A tryptophan just ahead of the Cys-Gly-Pro-Cys redox motif was the landmark of this site on a thioredoxin from Halobacteria, possibly represented here by a single domain. The binder was a nanobody. All structures and outcomes described here came from computation, and none from measurement.

Target sequence: MSDSQSDSDLADIRAQKRSELKQKLTEDTEDTEDTGDDTTNNEATTAKTPTDPIHITSADEFNAAVTEHDVVLVDFYADWCGPCQMLEPTVKSLAAETAATVLKVDIDQHQSLAQQYQVRGVPTLLLFNDAETVEQIVGVRDESTLRSLIQQYTQ

Starting nanobody: QVQLVETGGGLVQAGGSLRLSCATSGFTSNIYRRGWYRQAPGKERELVASISRGGSTKYADSVKGRFTISRDNAKNTISLEMNSLKPDDTAVYYCNIYIEGEVYRFNWGQGTQVTVSS

The predicted pose of the binder on its target:
């Protein structure tokens, strides 16, 4: 069950209520597989990368995700926004196929997050590396463009 | 410069009604969507109601059937008629417009306080 990667103990991933976090983030494991049995060695501190986009339910969840993962792509959207819907399969593919953690933030419910990061409209994507915004992508971009941007911050 | 000014807030008893109004100015004619949002203490600002250029509306579940958004293009106003008010509707209410462009950009007013007491 807990043979997931060096799992947490190398990344200084703090132990959190494992099932509760897993339930919220679905693909994100902080210290939840924190049963101590993984391969502890000199491997890079790598958090488990979720394979599906994470739908943010709070600012605290957002902040934890951008600090816990090395590369995070954030999709600010609204359900009435047609171009935002066009991006949905793209960000799903990126979550499944790249090292980036993908977050989705509904601006109708999380306007304060949008304001905090100076997101002035939808769709807007933010790319985080080491908890800092490194790219802002305004409007729709195709998957290959976004994949290339993510690759620049993943080795 | 885009300006949005909310009026019509105040103190009202539970079960009562209020009508909020938002005067808009200083923009081009390309408003894609108009809305009202609210923020209660300690909570995130959230959508209450919005209306598209074509008249399509969206309402938060908590206000459906009680609130009605409308617009008057000749007066450049956005209105929110609020009926059957509950204490949980207590918040600062902000109007907003989304201006068409490369993205749908939002612009905010200063807010008006609505307080619903029993």
């Amino acid at each position: 069950m807990s043979d997931s990667q060096s799992d947490s103990d190398l990344a200084d991933i703090r132990a959190q209520k494992r099932s509760e976090l897993k339930q919220k983030l679905t693909e994100d494991t902080e210290d939840t597989e924190d049963t101590g049995d993984d391969t502890t060695n000199n491997e890079a501190t790598t958090a488990k990368t979720p394979t599906d986009p994470i739908h943010i339910t709070s600012a605290d969840e957002f902040n934890a995700a951008v600090t816990e993962h090395d590369v995070v792509l954030v999709d600010f959207y609204a359900d009435w926004c047609g171009p935002c819907q066009m991006l949905e399969p793209t960000v799903k593919s990126l979550a499944a196929e790249t090292a980036a953690t993908v977050l989705k933030v509904d601006i109708d419910q999380h306007q304060s997050l949008a304001q905090q990061y100076q997101v002035r409209g939808v769709p807007t994507l933010l790319l985080f590396n080491d908890a800092e915004t490194v790219e802002q992508i305004v409007g729709v971009r195709d998957e290959s463009t976004l994949r290339s941007l993510i690759q620049q911050y993943t080795q | 410069q885009v300006q949005l000014v909310e009026t019509g807030g105040g103190l009202v008893q539970a079960g009562g009604s209020l009508r909020l109004s938002c005067a808009t100015s200083g923009f081009t004619s390309n408003i894609y969507r108009r809305g009202w949002y609210r923020q209660a203490p300690g909570k995130e600002r959230e959508l209450v109601a919005s209306i598209s250029r074509g008249g399509s509306t969206k309402y938060a579940d908590s206000v459906k059937g009680r609130f009605t958004i409308s617009r008057d293009n000749a007066k450049n106003t956005i209105s929110l008629e609020m009926n059957s008010l509950k204490p949980d509707d207590t918040a600062v209410y902000y109007c907003n417009i989304y201006i068409e462009g490369e993205v749908y950009r939002f612009n905010w007013g200063q807010g008006t306080q609505v307080t619903v007491s029993s």

Residues are numbered sequentially along each chain, not by an antibody convention. At the start, the binder's Tyr32 and Arg33 in CDR1 and Tyr98 and Tyr104 in CDR3 surrounded that tryptophan, the target's Trp80. CDR3 also ran along the target loop from Val119 to Val122, while CDR2 and the framework met Asp79, Asp108, His110 and Gln111. Each mutant was compared with the parent sequence, meaning the best design up to that point.

## Glutamate 102 to leucine

The binder's Glu102, in CDR3, only grazed the target's Arg141. With leucine in its place, predicted binding was essentially unchanged, and the parent sequence was kept. Leucine merely brushed the target's Pro123 and Gly139. The position was probably too peripheral for either charge or hydrophobicity to matter much.

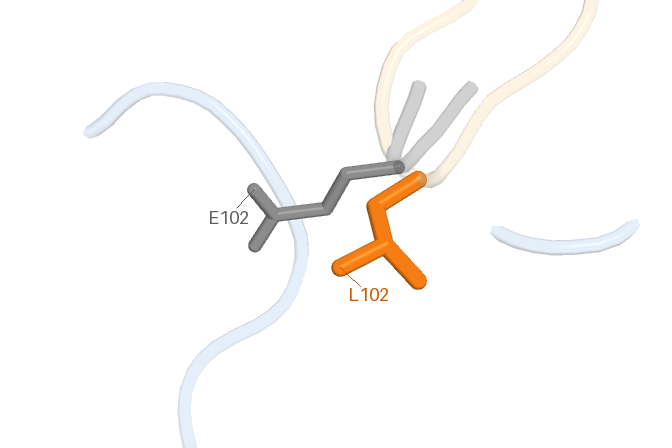
Glutamate 102 to leucine, with the old binder laid onto the new pose, the old side chain gray and the new one orange; target residues, blue in these close-ups, are too distant to appear here. The close-ups each come from a single predicted structure, whose polar contacts are dashed; the description keeps to bonds found in a majority of the models.

## Tyrosine 98 to arginine

Tyr98 of CDR3 rested against the target's Trp80 and Ile107. The arginine mutant was expected to be a much weaker binder and was set aside. It could not be placed reliably on the target, so its contacts were unknown. A flexible, charged chain was presumably a poor substitute for a ring between these nonpolar neighbours.

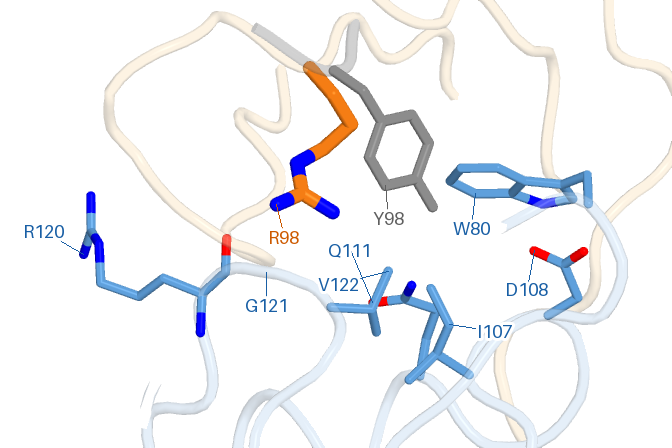
Tyrosine 98 to arginine, laid onto the parent's pose, with target residues including Trp80, Ile107 and Arg120.

## Arginine 105 to proline

The binder's Arg105, also in CDR3, lay near the like charge of the target's Arg120. The predicted effect of proline was negative, and the mutation was dropped. No dependable pose emerged. Although proline removed the charge, it may have constrained the backbone between binder residues 104 and 106, both hydrogen-bonded to the target's main chain.

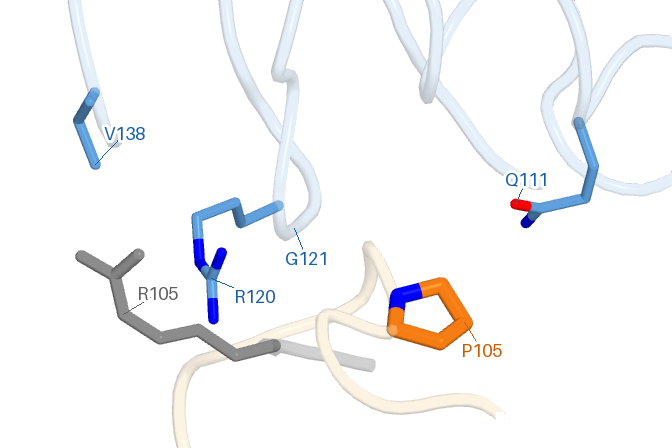
Arginine 105 to proline, laid onto the parent's pose, near the target's Arg120, Gly121 and Val138.

## Tyrosine 104 to glycine

Tyr104 of CDR3 covered the target's Trp80, Cys81 and Pro83, and its backbone was hydrogen-bonded to that of Val122. Glycine sharply reduced predicted binding, so tyrosine stayed. The mutant's position on the target was uncertain. Removing the side chain likely uncovered this hydrophobic patch and loosened the loop.

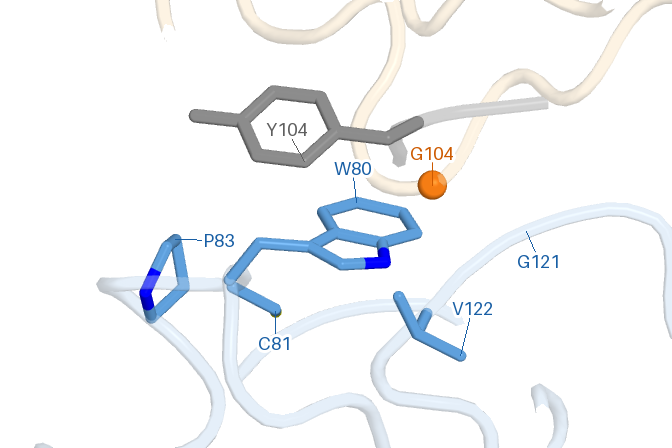
Tyrosine 104 to glycine, with the target's Trp80, Cys81, Pro83 and Val122.

## Tyrosine 104 to proline

The same tyrosine, lying over the redox motif and paired with the target's Val122, was next changed to proline. This mutant was expected to be a far weaker binder and was discarded. Again no trustworthy pose was found. Proline lacks a backbone NH and has little reach, so it could have compromised both the pairing and the packing.

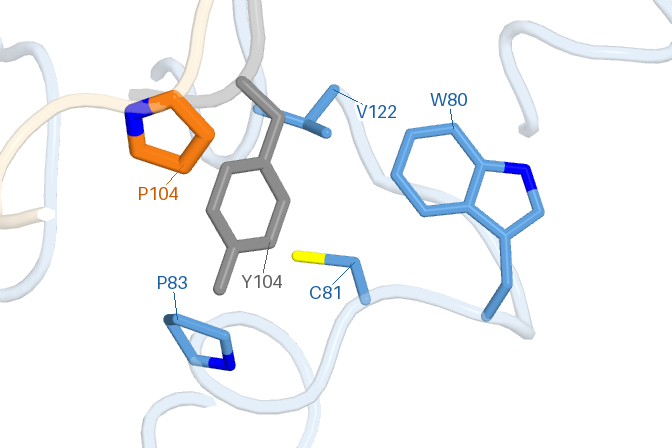
Tyrosine 104 to proline, beside the target's Trp80, Cys81, Pro83 and Val122.

## Phenylalanine 106 to leucine

Phe106 of CDR3 nestled against the target's Ile107, Val119, Arg120 and Gly121, with a main-chain hydrogen bond to Arg120. Predicted binding was reduced with leucine, and the parent sequence stood. The hydrogen bond survived, but the packing disappeared, as did the salt bridge from the binder's Lys58 to the target's Asp108. Leucine was apparently too small to fill the space.

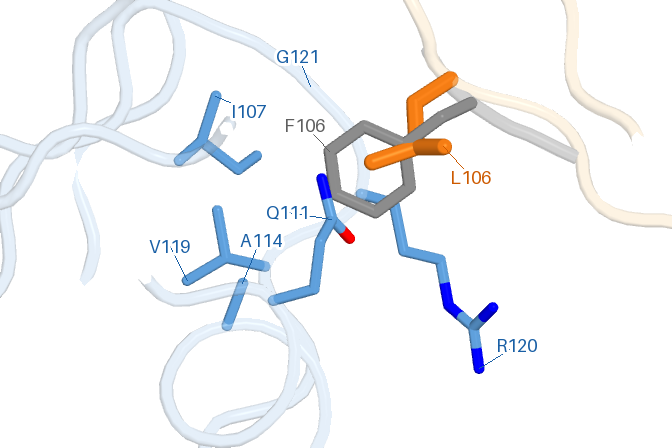
Phenylalanine 106 to leucine, among the target's Ile107, Val119, Arg120 and Gly121.

## Tyrosine 98 to aspartate

This mutation put a short acid in place of the binder ring that touched the target's Trp80 and Ile107. The predicted effect was strongly negative, and tyrosine was retained. The complex could not be modelled with confidence. Since both charges had now fared badly here, the loss of aromatic packing and the cost of burying a charge were plausible causes.

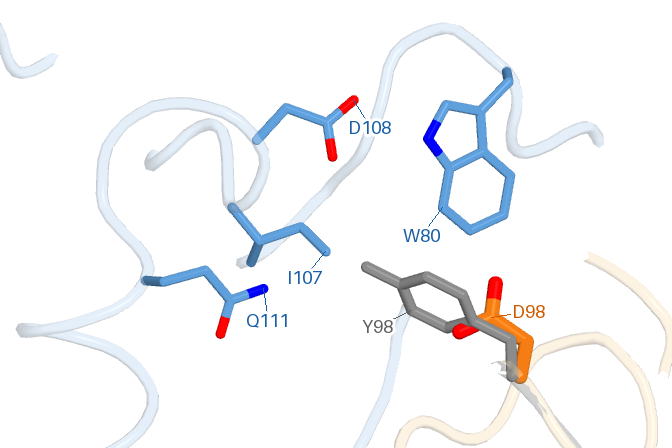
Tyrosine 98 to aspartate, laid onto the parent's pose, with the target's Trp80, Ile107, Asp108 and Gln111.

## Arginine 33 to tryptophan

In CDR1, Arg33 lay against the target's Trp80. Exchanging it for tryptophan greatly reduced predicted binding, and the mutant was not pursued. Its pose was unresolved. Arginine can lay its flat, positive tip on an indole ring in a cation–π interaction, which a bulky neutral ring may have been unable to replace.

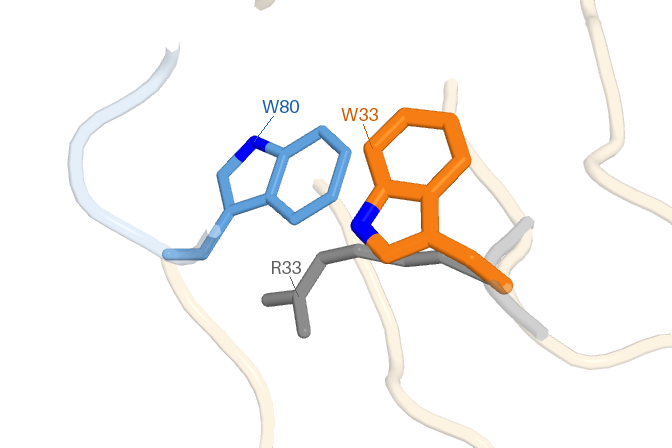
Arginine 33 to tryptophan, laid onto the parent's pose, next to the target's Trp80.

## Arginine 33 to isoleucine

The same arginine, with its contact to the target's Trp80, was then replaced by a branched hydrocarbon. A much weaker binder was expected, and the parent sequence was unaltered. This mutant also lacked a credible pose. Hydrophobicity alone seemed insufficient, pointing to arginine's length or charge.

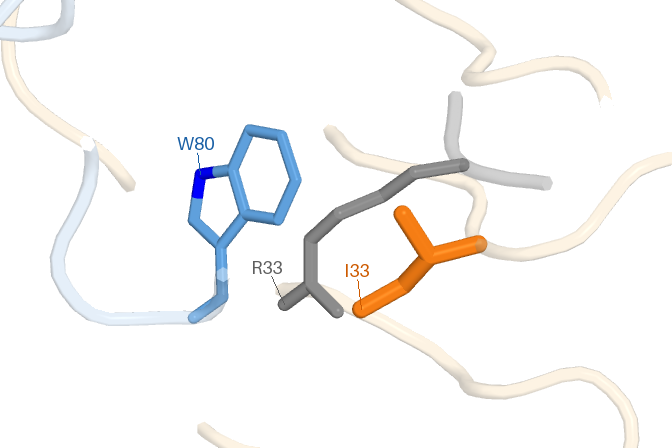
Arginine 33 to isoleucine, next to the target's Trp80.

## Tyrosine 104 to methionine

Methionine was tried where the binder's tyrosine met the target's Trp80, Cys81 and Pro83. Predicted binding was improved, and this mutant became the parent sequence. Met104 still packed against Trp80 and Pro83 and kept the backbone bond to Val122, although the Cys81 contact lapsed. Unlike glycine or proline, it offered both reach and an ordinary backbone. Its flexibility may have fitted the patch better than a rigid ring, but the contacts alone did not explain the gain.

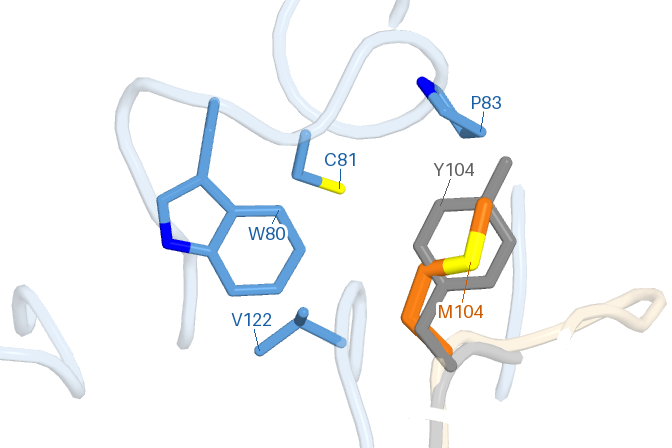
Tyrosine 104 to methionine, with the target's Trp80, Cys81, Pro83 and Val122.

## Phenylalanine 106 to tyrosine

In the new parent sequence, the binder's Phe106 touched the target's Ile107 and the stretch from Val119 to Val122. Adding a hydroxyl had a negative predicted effect, so phenylalanine remained. Tyrosine kept the backbone bond to Arg120 and gained a hydrogen bond to the backbone of Val119, but no longer packed against Val119 or Val122. The new bond probably did not repay the poorer fit and the cost of stripping water from the hydroxyl.

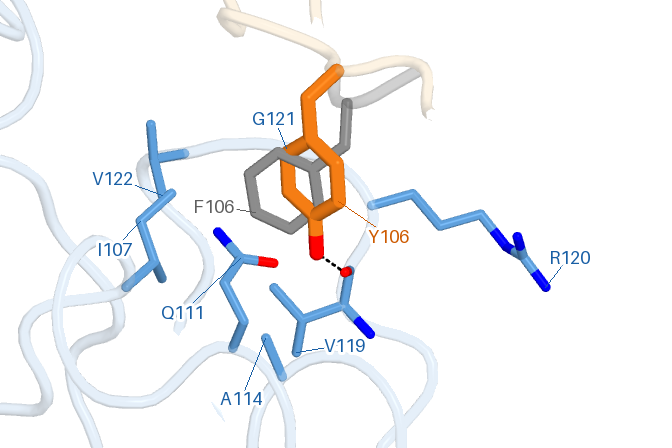
Phenylalanine 106 to tyrosine, among the target's Ile107, Val119, Arg120, Gly121 and Val122.

## Lysine 58 to arginine

Lys58 of CDR2 formed salt bridges with the target's Asp79 and Asp108. The arginine mutant was expected to be a weaker binder and was not kept. It paired with Asp79 alone. The charge was the same, so lysine's compact tip was likely better shaped to sit between the acids.

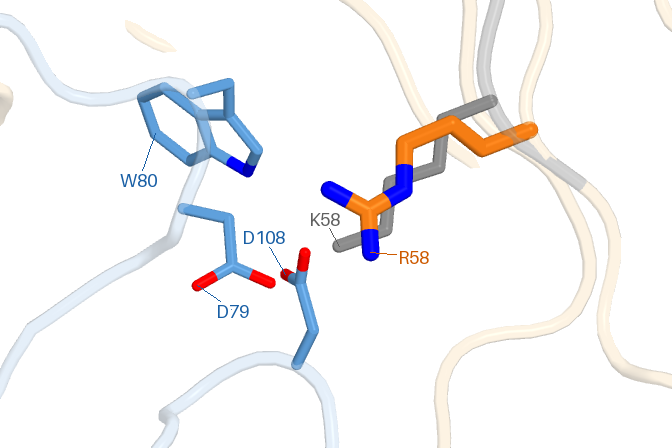
Lysine 58 to arginine, with the target's Asp79, Trp80 and Asp108.

## Arginine 105 to glycine

By this stage the binder's Arg105 made only glancing contact with the target's Arg120, Gly121 and Val138. With glycine, predicted binding fell steeply, and the mutation was rejected. Gly105 scarcely met Arg120 and Gly121. The binder's Val103 and Phe106 lost their packing on the target's Val122, and its Leu47 lost a backbone bond to Asp108. These scattered losses suggested that a more flexible CDR3 had unsettled the wider interface.

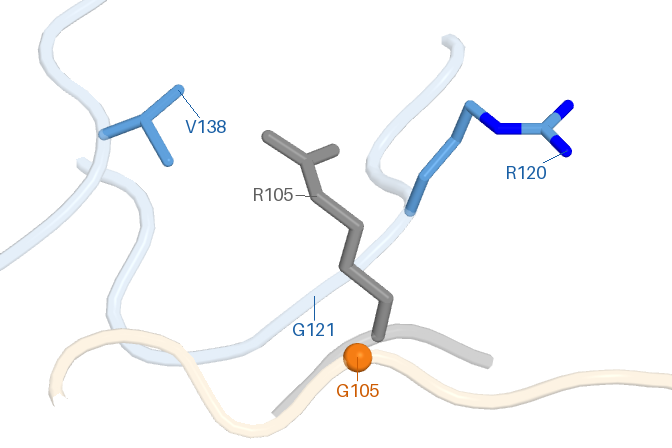
Arginine 105 to glycine, near the target's Arg120, Gly121 and Val138.

## Valine 103 to glycine

Val103 of CDR3 sat against the target's Gly121, Val122 and Val138. The predicted effect of glycine was negative, and valine was kept. Gly103 only skimmed Val122, Val138 and Gly139. The binder's Met104 gained contact with the target's Cys81, but Phe106 lost Val122. Valine had probably both covered nonpolar surface and steadied the loop.

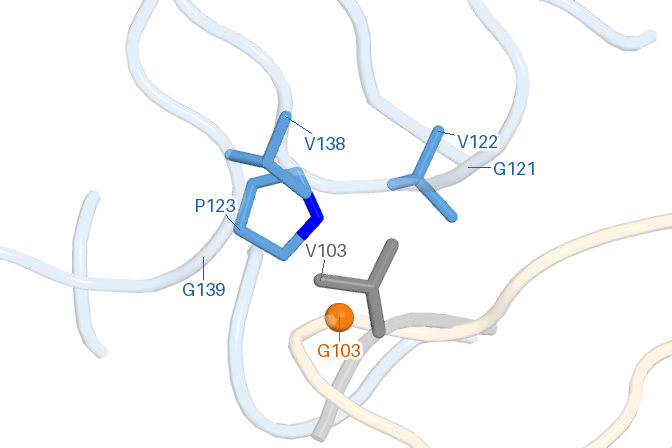
Valine 103 to glycine, with target residues including Gly121, Val122 and Val138.

## Arginine 105 to tyrosine

The binder's arginine, loosely adjoining the target's Arg120, Gly121 and Val138, was this time exchanged for an aromatic residue. The mutant was expected to be a much stronger binder and became the parent sequence, with Met104 retained. Tyr105 packed against Arg120, and the binder's framework Glu44 gained a hydrogen bond to the backbone of the target's Ser112. Proline and glycine had also removed the charge, so relief of repulsion could not be the whole explanation. Tyrosine likely added a cation–π contact while preserving the loop's shape.

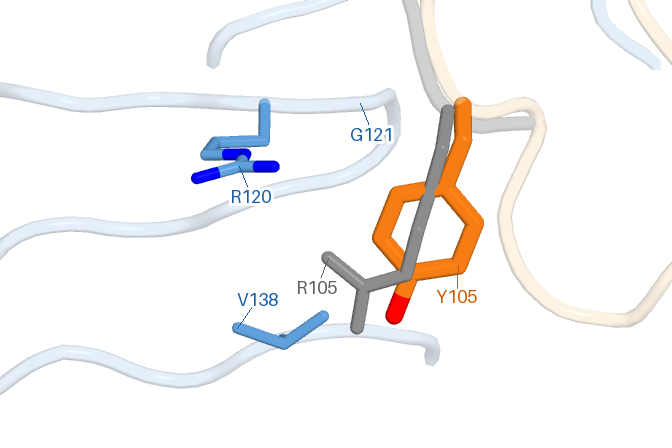
Arginine 105 to tyrosine, near the target's Arg120, Gly121 and Val138.

## Arginine 33 to serine

The binder's Arg33, still leaning on the target's Trp80, was shortened to a small polar residue. Predicted binding was greatly reduced, and arginine stayed. Serine made no consistent target contact, and the nanobody shifted. Its Glu44 lost the bond to the target's Ser112, while Leu47 and Lys58 lost their bonds to Asp108. Together with the tryptophan and isoleucine results, this suggested that arginine helped set the orientation of the whole binder.

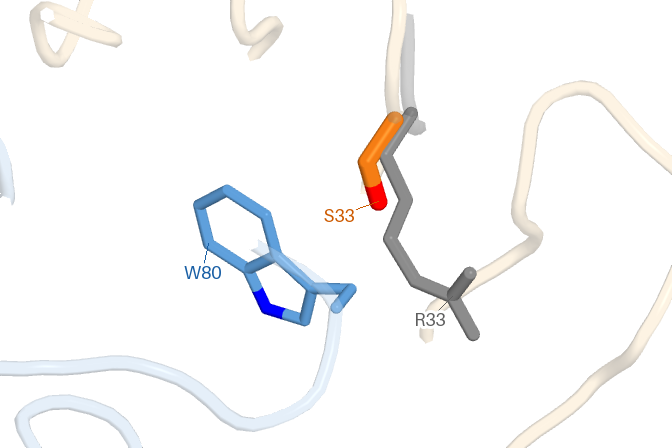
Arginine 33 to serine, next to the target's Trp80.

## Tyrosine 32 to asparagine

Tyr32 of CDR1 packed against the target's Trp80 and hydrogen-bonded to its backbone. Asparagine left predicted binding about the same, and the parent sequence was kept. Asn32 hardly reached Trp80, and the bond from the binder's Glu44 to the target's Ser112 vanished. Those contacts apparently contributed little.

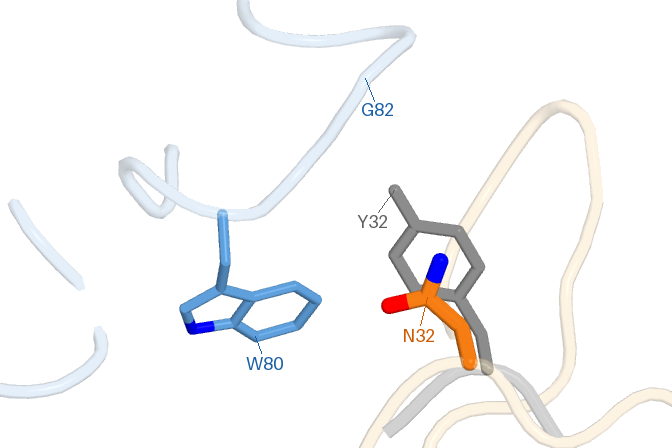
Tyrosine 32 to asparagine, with the target's Trp80 and Gly82.

## What the predictions favored

The best design carried two mutations, tyrosine 104 to methionine and arginine 105 to tyrosine. It had a confidently modelled interface and was expected to be a much stronger binder than the starting nanobody.

Final nanobody: QVQLVETGGGLVQAGGSLRLSCATSGFTSNIYRRGWYRQAPGKERELVASISRGGSTKYADSVKGRFTISRDNAKNTISLEMNSLKPDDTAVYYCNIYIEGEVMYFNWGQGTQVTVSS

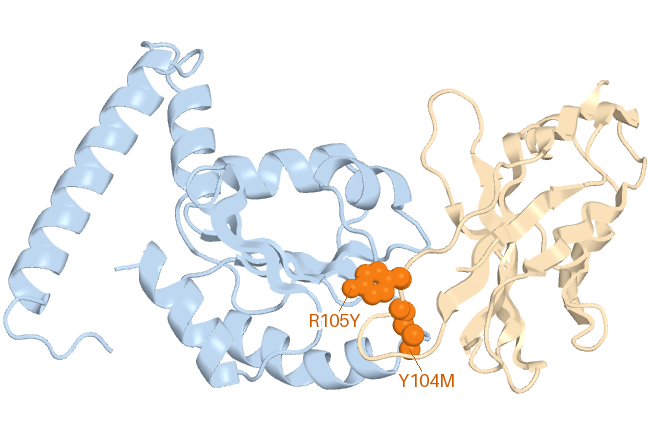
The final complex, with the target pale blue, the binder pale orange and the side chains that differ from the start as orange spheres.

Around the target's Trp80, the predictions favored arginine at binder position 33, an aromatic ring at 98 and a long, flexible, nonpolar chain at 104. Along the target's Val119 to Val122 loop, they favored backbone pairing supported by valine at 103, tyrosine at 105 facing Arg120, and phenylalanine at 106. Lysine at 58 suited the target's Asp79 and Asp108, while binder positions 32 and 102 tolerated the changes tried.

The predictions disfavored replacing Arg33, placing a charge at 98, and exchanging Lys58 or Phe106 even for similar residues. They also weighed against glycine at 103 to 105 and proline at 104 or 105, where CDR3 appeared to need both its side chains and a well-ordered backbone.